# Mutations in a helical minibinder against Polycomb group RING finger protein 5-B-like

This site on Polycomb group RING finger protein 5-B-like poses a problem of mixed chemistry: aromatic and aliphatic side chains lie among acidic and basic ones, so a binder must cover nonpolar surface while accommodating nearby charges. All structures and binding outcomes here are predictions from modeled complexes, not measurements.

Target sequence: MTSPRKHLVKDFNHFITCYVCKGYLIKPTTVTECLHTFCKSCIVQHFEDSNDCPKCGIQVHETNPREMLRLDNTLEEIIFKLVPGLREKEQQQEIEFWRSRKWKENGEGTLSVLVYP

Starting binder, 85 residues: NKKMKKILLKMVKMTRKARQKTKDMIMENIDILNKVEDAMEAGDGDPKVLKKKKSKIISKIQSLFKIAEMQKELIYMLIKMAKNQ

Modelled complex:
């Protein structure tokens, strides 16, 4: 893994950090009702047991808040340019997330969450 | 009324287009910043000149991020106003 340029990343952190995980935005996903942006996995997992925005608390949708999510591809590319090696880290985190979710499938399913189109 | 709602939604569309241009400018300036950083690491050029150029580019990118956030807040306000028509 290549090390990020710490001084470059430090100057921009508050624009590219997820409120939920406190890390860099991975697949930045915007809640259309309030325009707050989170990692795709963070907001999808949050919506498993809440209909409210994690940052501002507004109700996003009465029954299916996932309908109100939009990927921000431009912000994703901005973050990849600012944080060298992040694309590789994203791939590793996605593998571990899927491995953890497969283990949980033997209990209660949230399987459909990650096949969200 | 319907005429006001149509005007507000047109302003939303214009502001989203402007915000996309702001994001594109952020990307362009990051490419310049990375080239300056690479030159500094390679010892290529005057270190004092490069350090000044780096500082100016970082400040510009920060300002562009702030503009994009203000455009986002404007879009949110315009959408809420349009829904109240």
């Amino acid at each position: 893994m290549t090390s990020p340029r710490k001084h470059l990343v430090k100057d921009f952190n508050h624009f590219i950090t997820c409120y939920v995980c406190k890390g860099y935005l991975i697949k930045p996903t915007t809640v259309t009702e309030c325009l707050h942006t989170f990692c795709k996995s963070c907001i999808v997992q949050h919506f498993e047991d809440s209909n409210d925005c994690p940052k501002c608390g507004i109700q996003v949708h009465e029954t299916n808040p996932r309908e109100m999510l939009r990927l921000d591809n431009t912000l994703e590319e901005i973050i990849f340019k600012l944080v060298p090696g992040l694309r590789e880290k994203e791939q590793q985190q996605e593998i571990e997330f899927w491995r953890s979710r497969k283990w949980k499938e033997n209990g209660e399913g949230t399987l459909s969450v990650l096949v969200y189109p | 009324n319907k005429k006001m709602k149509k005007i507000l939604l047109k302003m939303v569309k214009m502001t989203r287009k402007a915000r996309q241009k702001t994001k594109d400018m952020i990307m362009e300036n990051i490419d310049i910043l990375n080239k300056v950083e690479d030159a500094m690491e390679a010892g290529d050029g005057d270190p004092k000149v490069l350090k000044k150029k780096k500082s100016k580019i970082i400040s510009k990118i920060q300002s562009l991020f702030k503009i994009a956030e203000m455009q986002k807040e404007l879009i949110y306000m315009l959408i809420k106003m349009a829904k109240n028509q």

Initially, binder helix 1 runs past target Thr74, Ile78 and Lys81 toward Arg5. Helix 2 crosses target Phe12 and Phe15 and continues to Leu35. Each candidate carries mutations in the binder and is compared with its parent, the best design so far.

## 1. K66S

Consider K66S: predicted affinity is about level with the parent's. Lys66 in binder helix 2 rests against target Phe15, which the shorter serine only grazes. That contact appears dispensable, and the parent is retained.

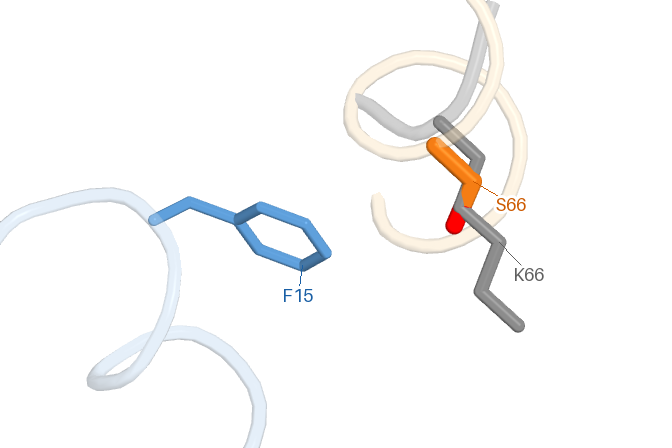
K66S beside target Phe15, with the old side chain gray, the new one orange and the target blue. Only one of the repeated predictions is pictured each time, with dashes for its possible hydrogen bonds; the discussion ignores those that don't recur across predictions.

## 2. Q20Y and I26W

With Q20Y and I26W, modeled association deteriorates sharply. In the parent's helix 1, Gln20 hydrogen-bonds to target Thr74 and Ile26 lies against target Ile78. Neither replacement can be placed reliably. The large rings may crowd the target helix, but their effects cannot be separated, and both are discarded.

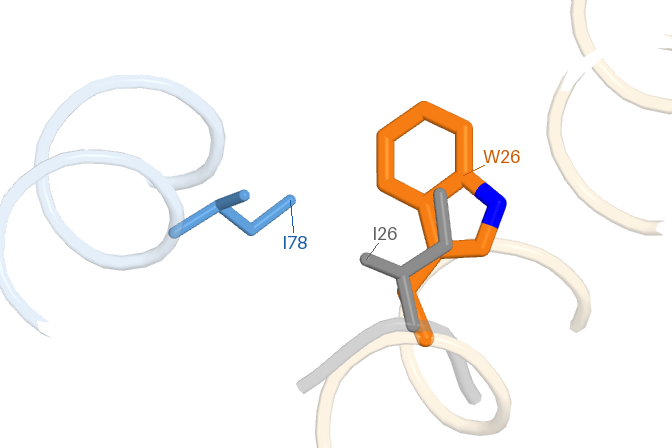
I26W laid onto the parent's pose, near target Ile78.

## 3. D38T and F65Y

The D38T, F65Y candidate is predicted to bind far less tightly than the parent. Threonine removes binder Asp38's salt bridge to target Arg5. Binder Phe65, in helix 2, contacts a nonpolar cluster of target Phe12, Phe15, Ile16, Ile78 and Leu82; tyrosine gives up Ile16 and Leu82 and reaches target Leu75. The pose shifts, and binder Gln20 loses its hydrogen bond to target Thr74. Neither mutation is kept.

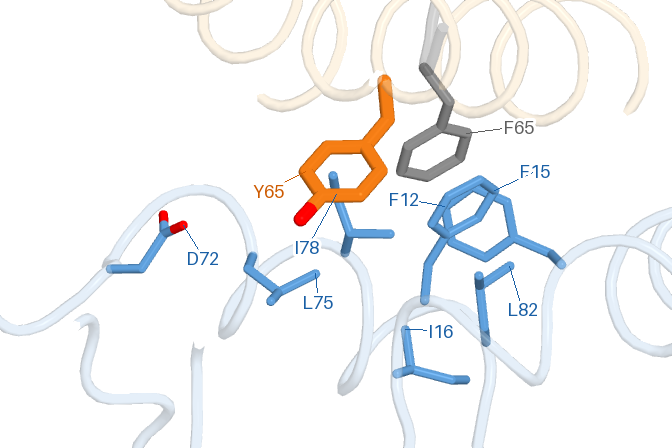
F65Y among target Phe12, Phe15, Ile16, Leu75, Ile78 and Leu82.

## 4. L33Y

L33Y appears neutral for computed binding. Leu33 in binder helix 1 skims target Phe12, whereas tyrosine settles against target Leu8. Binder Glu37 meanwhile loses its hydrogen bond to target His7, and binder Ile58 leaves target Asp11 and Phe12. The gain and losses may cancel, and the parent stands.

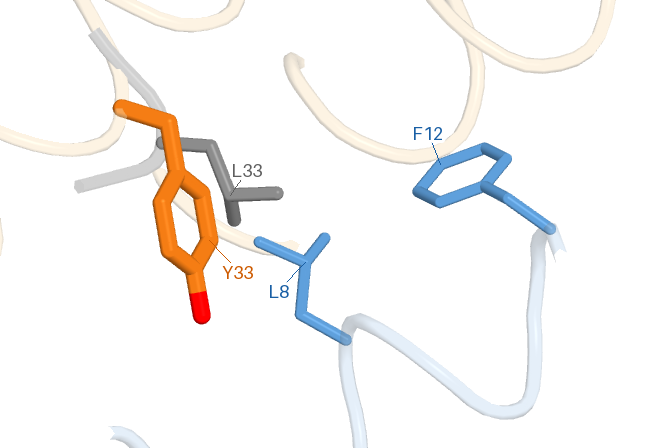
L33Y with target Leu8 and Phe12.

## 5. F65R

The model suggests that F65R greatly loosens binding. The parent's phenyl ring touches five nonpolar target residues, while arginine has no dependable placement. Bringing a charge into this cluster is probably costly, and binder Phe65 stays.

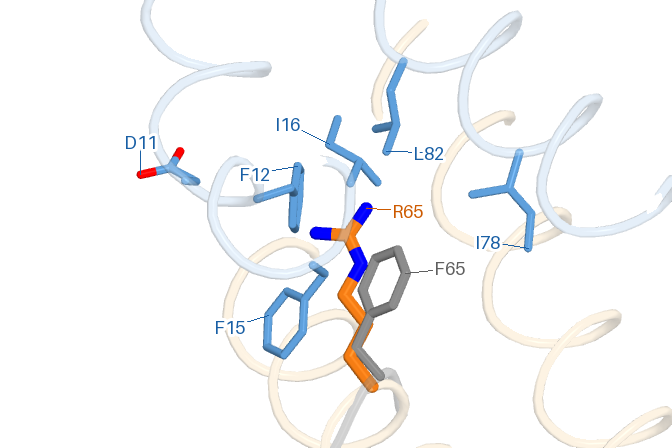
F65R laid onto the parent's pose, among target Phe12, Phe15, Ile16, Ile78 and Leu82.

## 6. N34S and Y76I

Consider N34S with Y76I: predicted affinity rises above the parent's. In binder helix 1, serine gives up Asn34's hydrogen bond to target Arg5. In helix 2, binder position 76 moves from target Glu33 and Cys34 to Cys34 and Leu35. An aliphatic side chain plausibly suits that less polar pair, although neither mutation can be credited alone. This candidate becomes the parent.

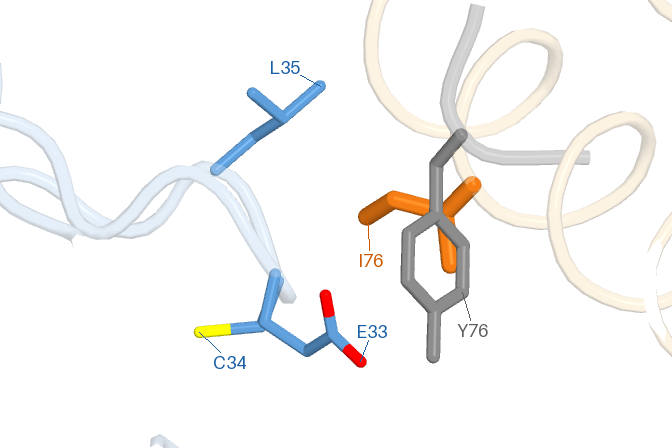
Y76I beside target Glu33, Cys34 and Leu35.

## 7. F65M

With F65M, modeled association weakens. Methionine keeps target Phe12 and Phe15 but loses Ile16, Ile78 and Leu82, and binder Asp38 loses its salt bridge to target Arg5. Hydrophobicity alone seems insufficient, perhaps because a flexible chain cannot span the cluster as a ring does. The mutation is dropped.

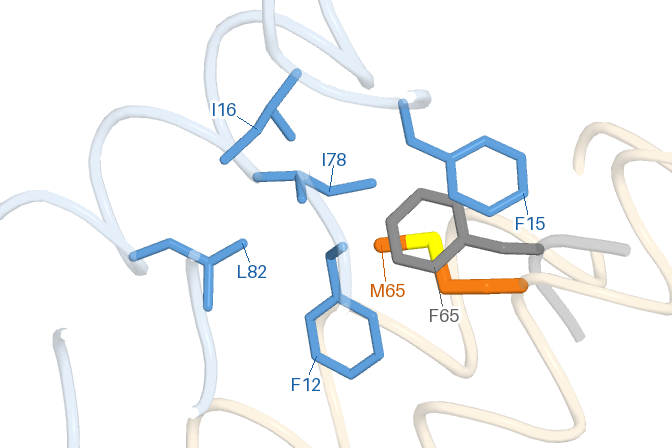
F65M among target Phe12, Phe15, Ile16, Ile78 and Leu82.

## 8. E37I

The E37I candidate is predicted to bind about as tightly as the parent. At this helix 1 position, isoleucine preserves the contact with target Leu8 but cannot form glutamate's salt bridge to target Arg5. That ion pair seems to contribute little on balance, and the parent is unchanged.

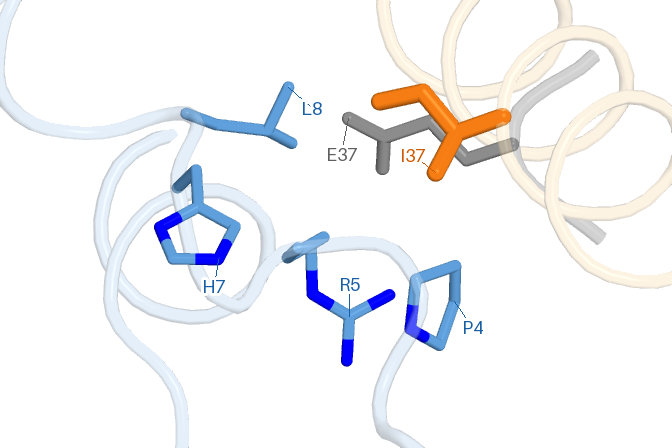
E37I near target Pro4, Arg5, His7 and Leu8.

## 9. A68H

A68H appears to help computed binding. Neither alanine nor histidine at this helix 2 position makes a persistent target contact. Binder Gln62 newly touches target Phe15, so the effect may be indirect, but the contacts do not establish a cause. A68H is carried forward.

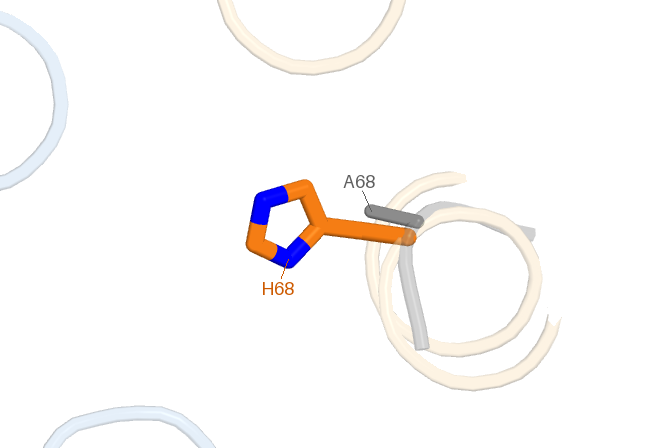
A68H, with no target residue close enough to be drawn.

## 10. I75M

The modeled complex suggests that I75M leaves binding essentially unchanged. Both side chains reach from binder helix 2 to target Leu35, consistent with an exchange of similar nonpolar groups. Binder Gln62 loses target Phe15 without evident cost. The parent keeps Ile75.

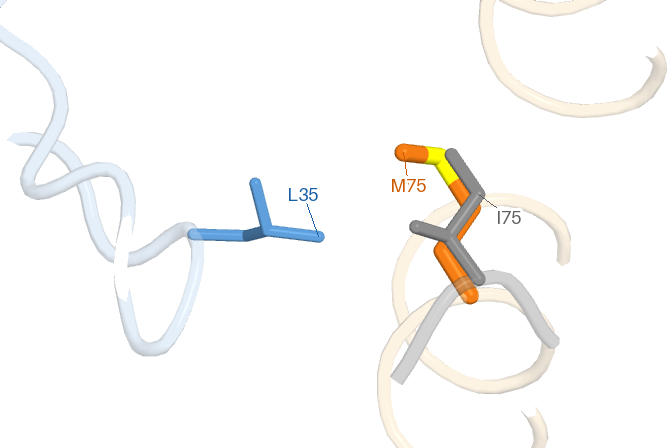
I75M against target Leu35.

## 11. K72R

Consider K72R: predicted affinity is raised relative to the parent. Lys72 in binder helix 2 contacts only target Leu35; arginine also lies against target His36 and hydrogen-bonds to the backbone of target Cys34. Elsewhere, binder Leu33 gains target Phe12, while binder Glu37 and Asp38 lose their salt bridges to target Arg5. The broad guanidinium group offers more hydrogen-bond donors than lysine's amine, though the added contacts need not be the cause of the gain. K72R joins the parent.

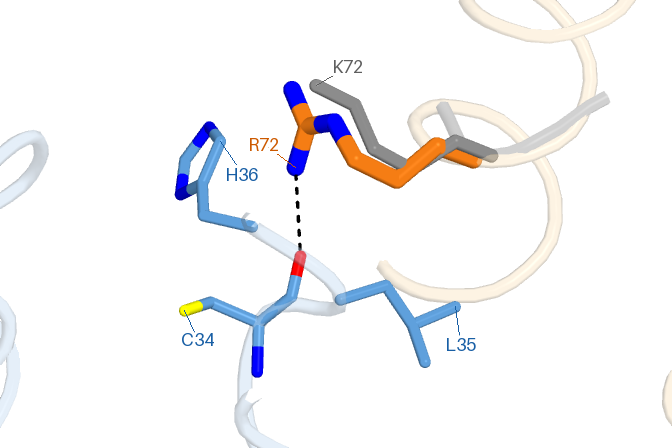
K72R with target Cys34, Leu35 and His36.

## 12. I75M

With I75M, now in the presence of binder Arg72, modeled association holds. Methionine again takes over isoleucine's contact with target Leu35, which seems to accept either shape. The mutation is not adopted.

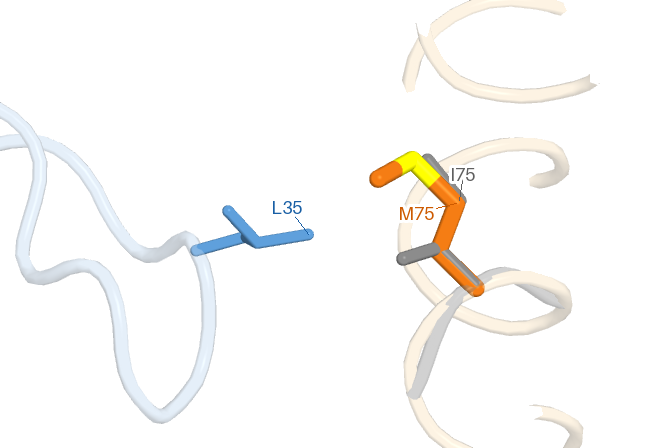
I75M beside target Leu35.

## 13. E37M

The E37M candidate is expected to bind about as tightly as the parent. Binder Glu37 now touches target Lys6 and His7, with hydrogen bonds to the histidine's backbone and side chain. Methionine instead lies along target Arg5 and Leu8, and binder Asp38 regains its salt bridge to that arginine. This target loop apparently accommodates polar or nonpolar partners, and the parent remains.

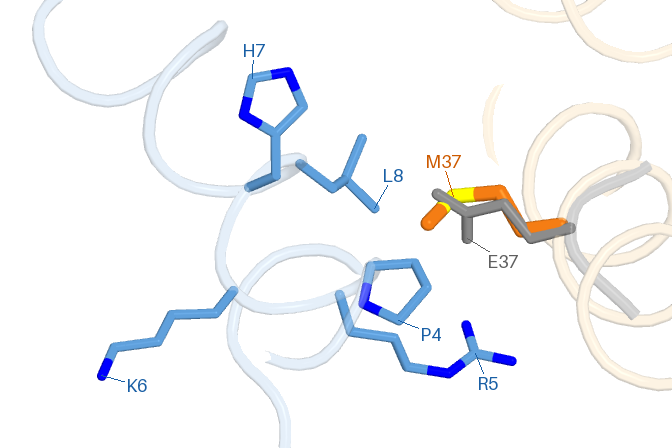
E37M along the target loop from Pro4 to Leu8.

## 14. K51Q

K51Q seems neutral for computed binding. Neither side chain at this helix 2 position engages the target consistently, which probably explains why removing the charge matters little. The parent keeps Lys51.

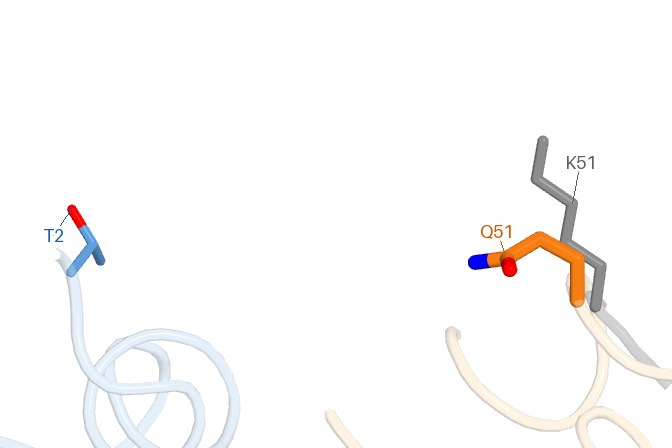
K51Q with target Thr2.

## 15. R72G

The modeled complex suggests that R72G hardly alters binding. Glycine forfeits the hydrogen bond to target Cys34 and the contact with target His36, and scarcely reaches target Leu35. The contacts therefore explain neither this result nor, by themselves, the gain from K72R; removing lysine may have mattered more than adding arginine. The parent retains Arg72.

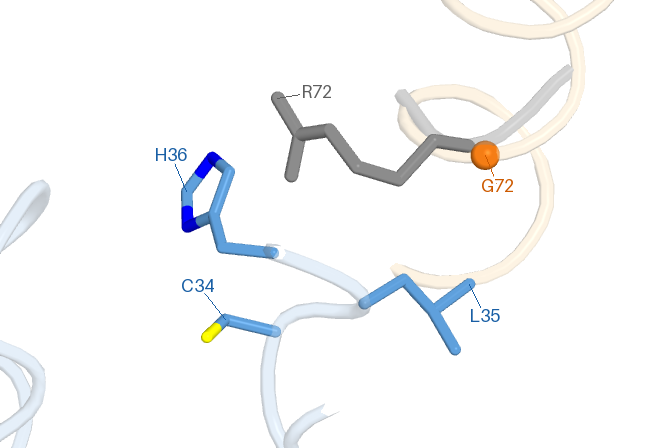
R72G beside target Cys34, Leu35 and His36.

## 16. F65N

Consider F65N: predicted affinity falls below the parent's. Asparagine keeps target Phe15 and hydrogen-bonds to target His14, but abandons target Ile16, Ile78 and Leu82. Binder Gln62 and Lys66 also lose target Phe15. One polar bond apparently cannot repay the lost nonpolar packing, and the mutation is discarded.

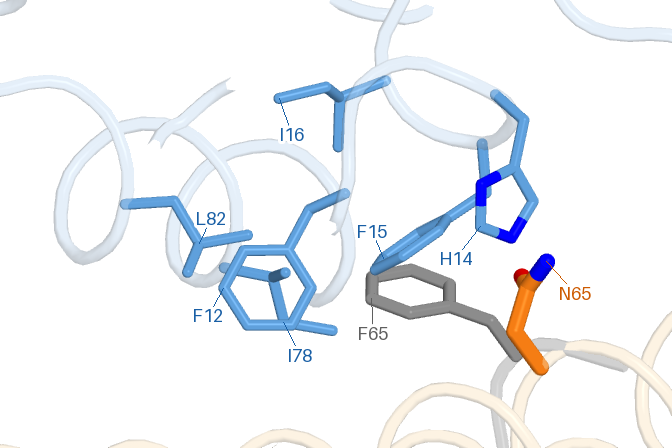
F65N among target Phe12, His14, Phe15, Ile16, Ile78 and Leu82.

## 17. F65Y

With F65Y alone, modeled association deteriorates. Tyrosine contacts target His14 and Phe15 but no longer Ile16, Ile78 or Leu82, suggesting that its hydroxyl is poorly tolerated in the cluster. The loss is smaller than in candidate 3, although the parents differ, so D38T need not account for the difference. Binder Phe65 is retained.

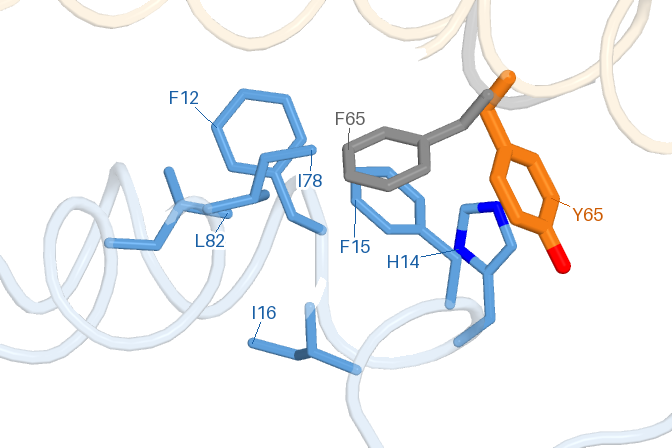
F65Y among target Phe12, His14, Phe15, Ile16, Ile78 and Leu82.

## 18. Q62E and K66S

The Q62E, K66S candidate is predicted to bind about as tightly as the parent. In binder helix 2, Gln62's hydrogen bond to the backbone of target Asp11 gives way to a like charge near that aspartate. Contact with target Phe12 persists at position 62, but both mutated residues largely withdraw from target Phe15. These unfavorable-looking contacts do not explain the neutral outcome. Neither mutation is kept.

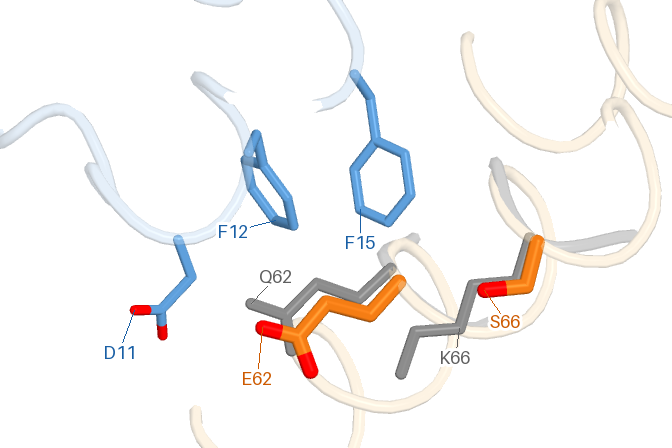
Q62E and K66S with target Asp11, Phe12 and Phe15.

## The final design and what the target favors

The best design is candidate 11, which carries N34S, A68H, K72R and Y76I. Its interface is modeled with confidence, and its predicted binding is far better than the starting binder's.

Final sequence: NKKMKKILLKMVKMTRKARQKTKDMIMENIDILSKVEDAMEAGDGDPKVLKKKKSKIISKIQSLFKIHEMQRELIIMLIKMAKNQ

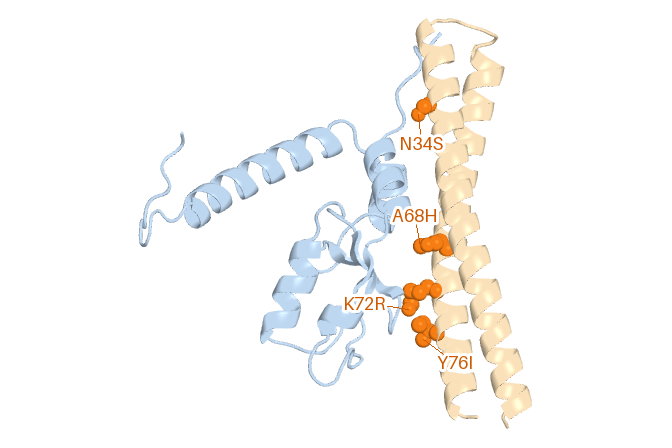
The final complex, with the target pale blue, the binder pale orange and the side chains that differ from the start as orange spheres.

The predictions most clearly favor phenylalanine at binder position 65, bridging target Phe15 and Ile16 to Ile78 and Leu82. Methionine, asparagine, tyrosine and arginine all fare worse. Around it, binder Ile26, Met27, Ile30, Ile58 and Ile61 supply nonpolar packing against the target helices, while binder Gln20, Lys23 and Asp31 make polar contacts; none of these is tested alone.

Near target Leu35, the models accept isoleucine or methionine at binder position 75 and favor Ile76 when introduced with Ser34. They prefer arginine to lysine at binder position 72, although glycine does about as well as arginine, and histidine to alanine at position 68, for no evident structural reason. Binder positions 33, 37, 51, 62 and 66 tolerate the mutations tried without predicted benefit. The predictions argue chiefly against replacing binder Phe65 and against placing large aromatic rings at binder positions 20 and 26 together.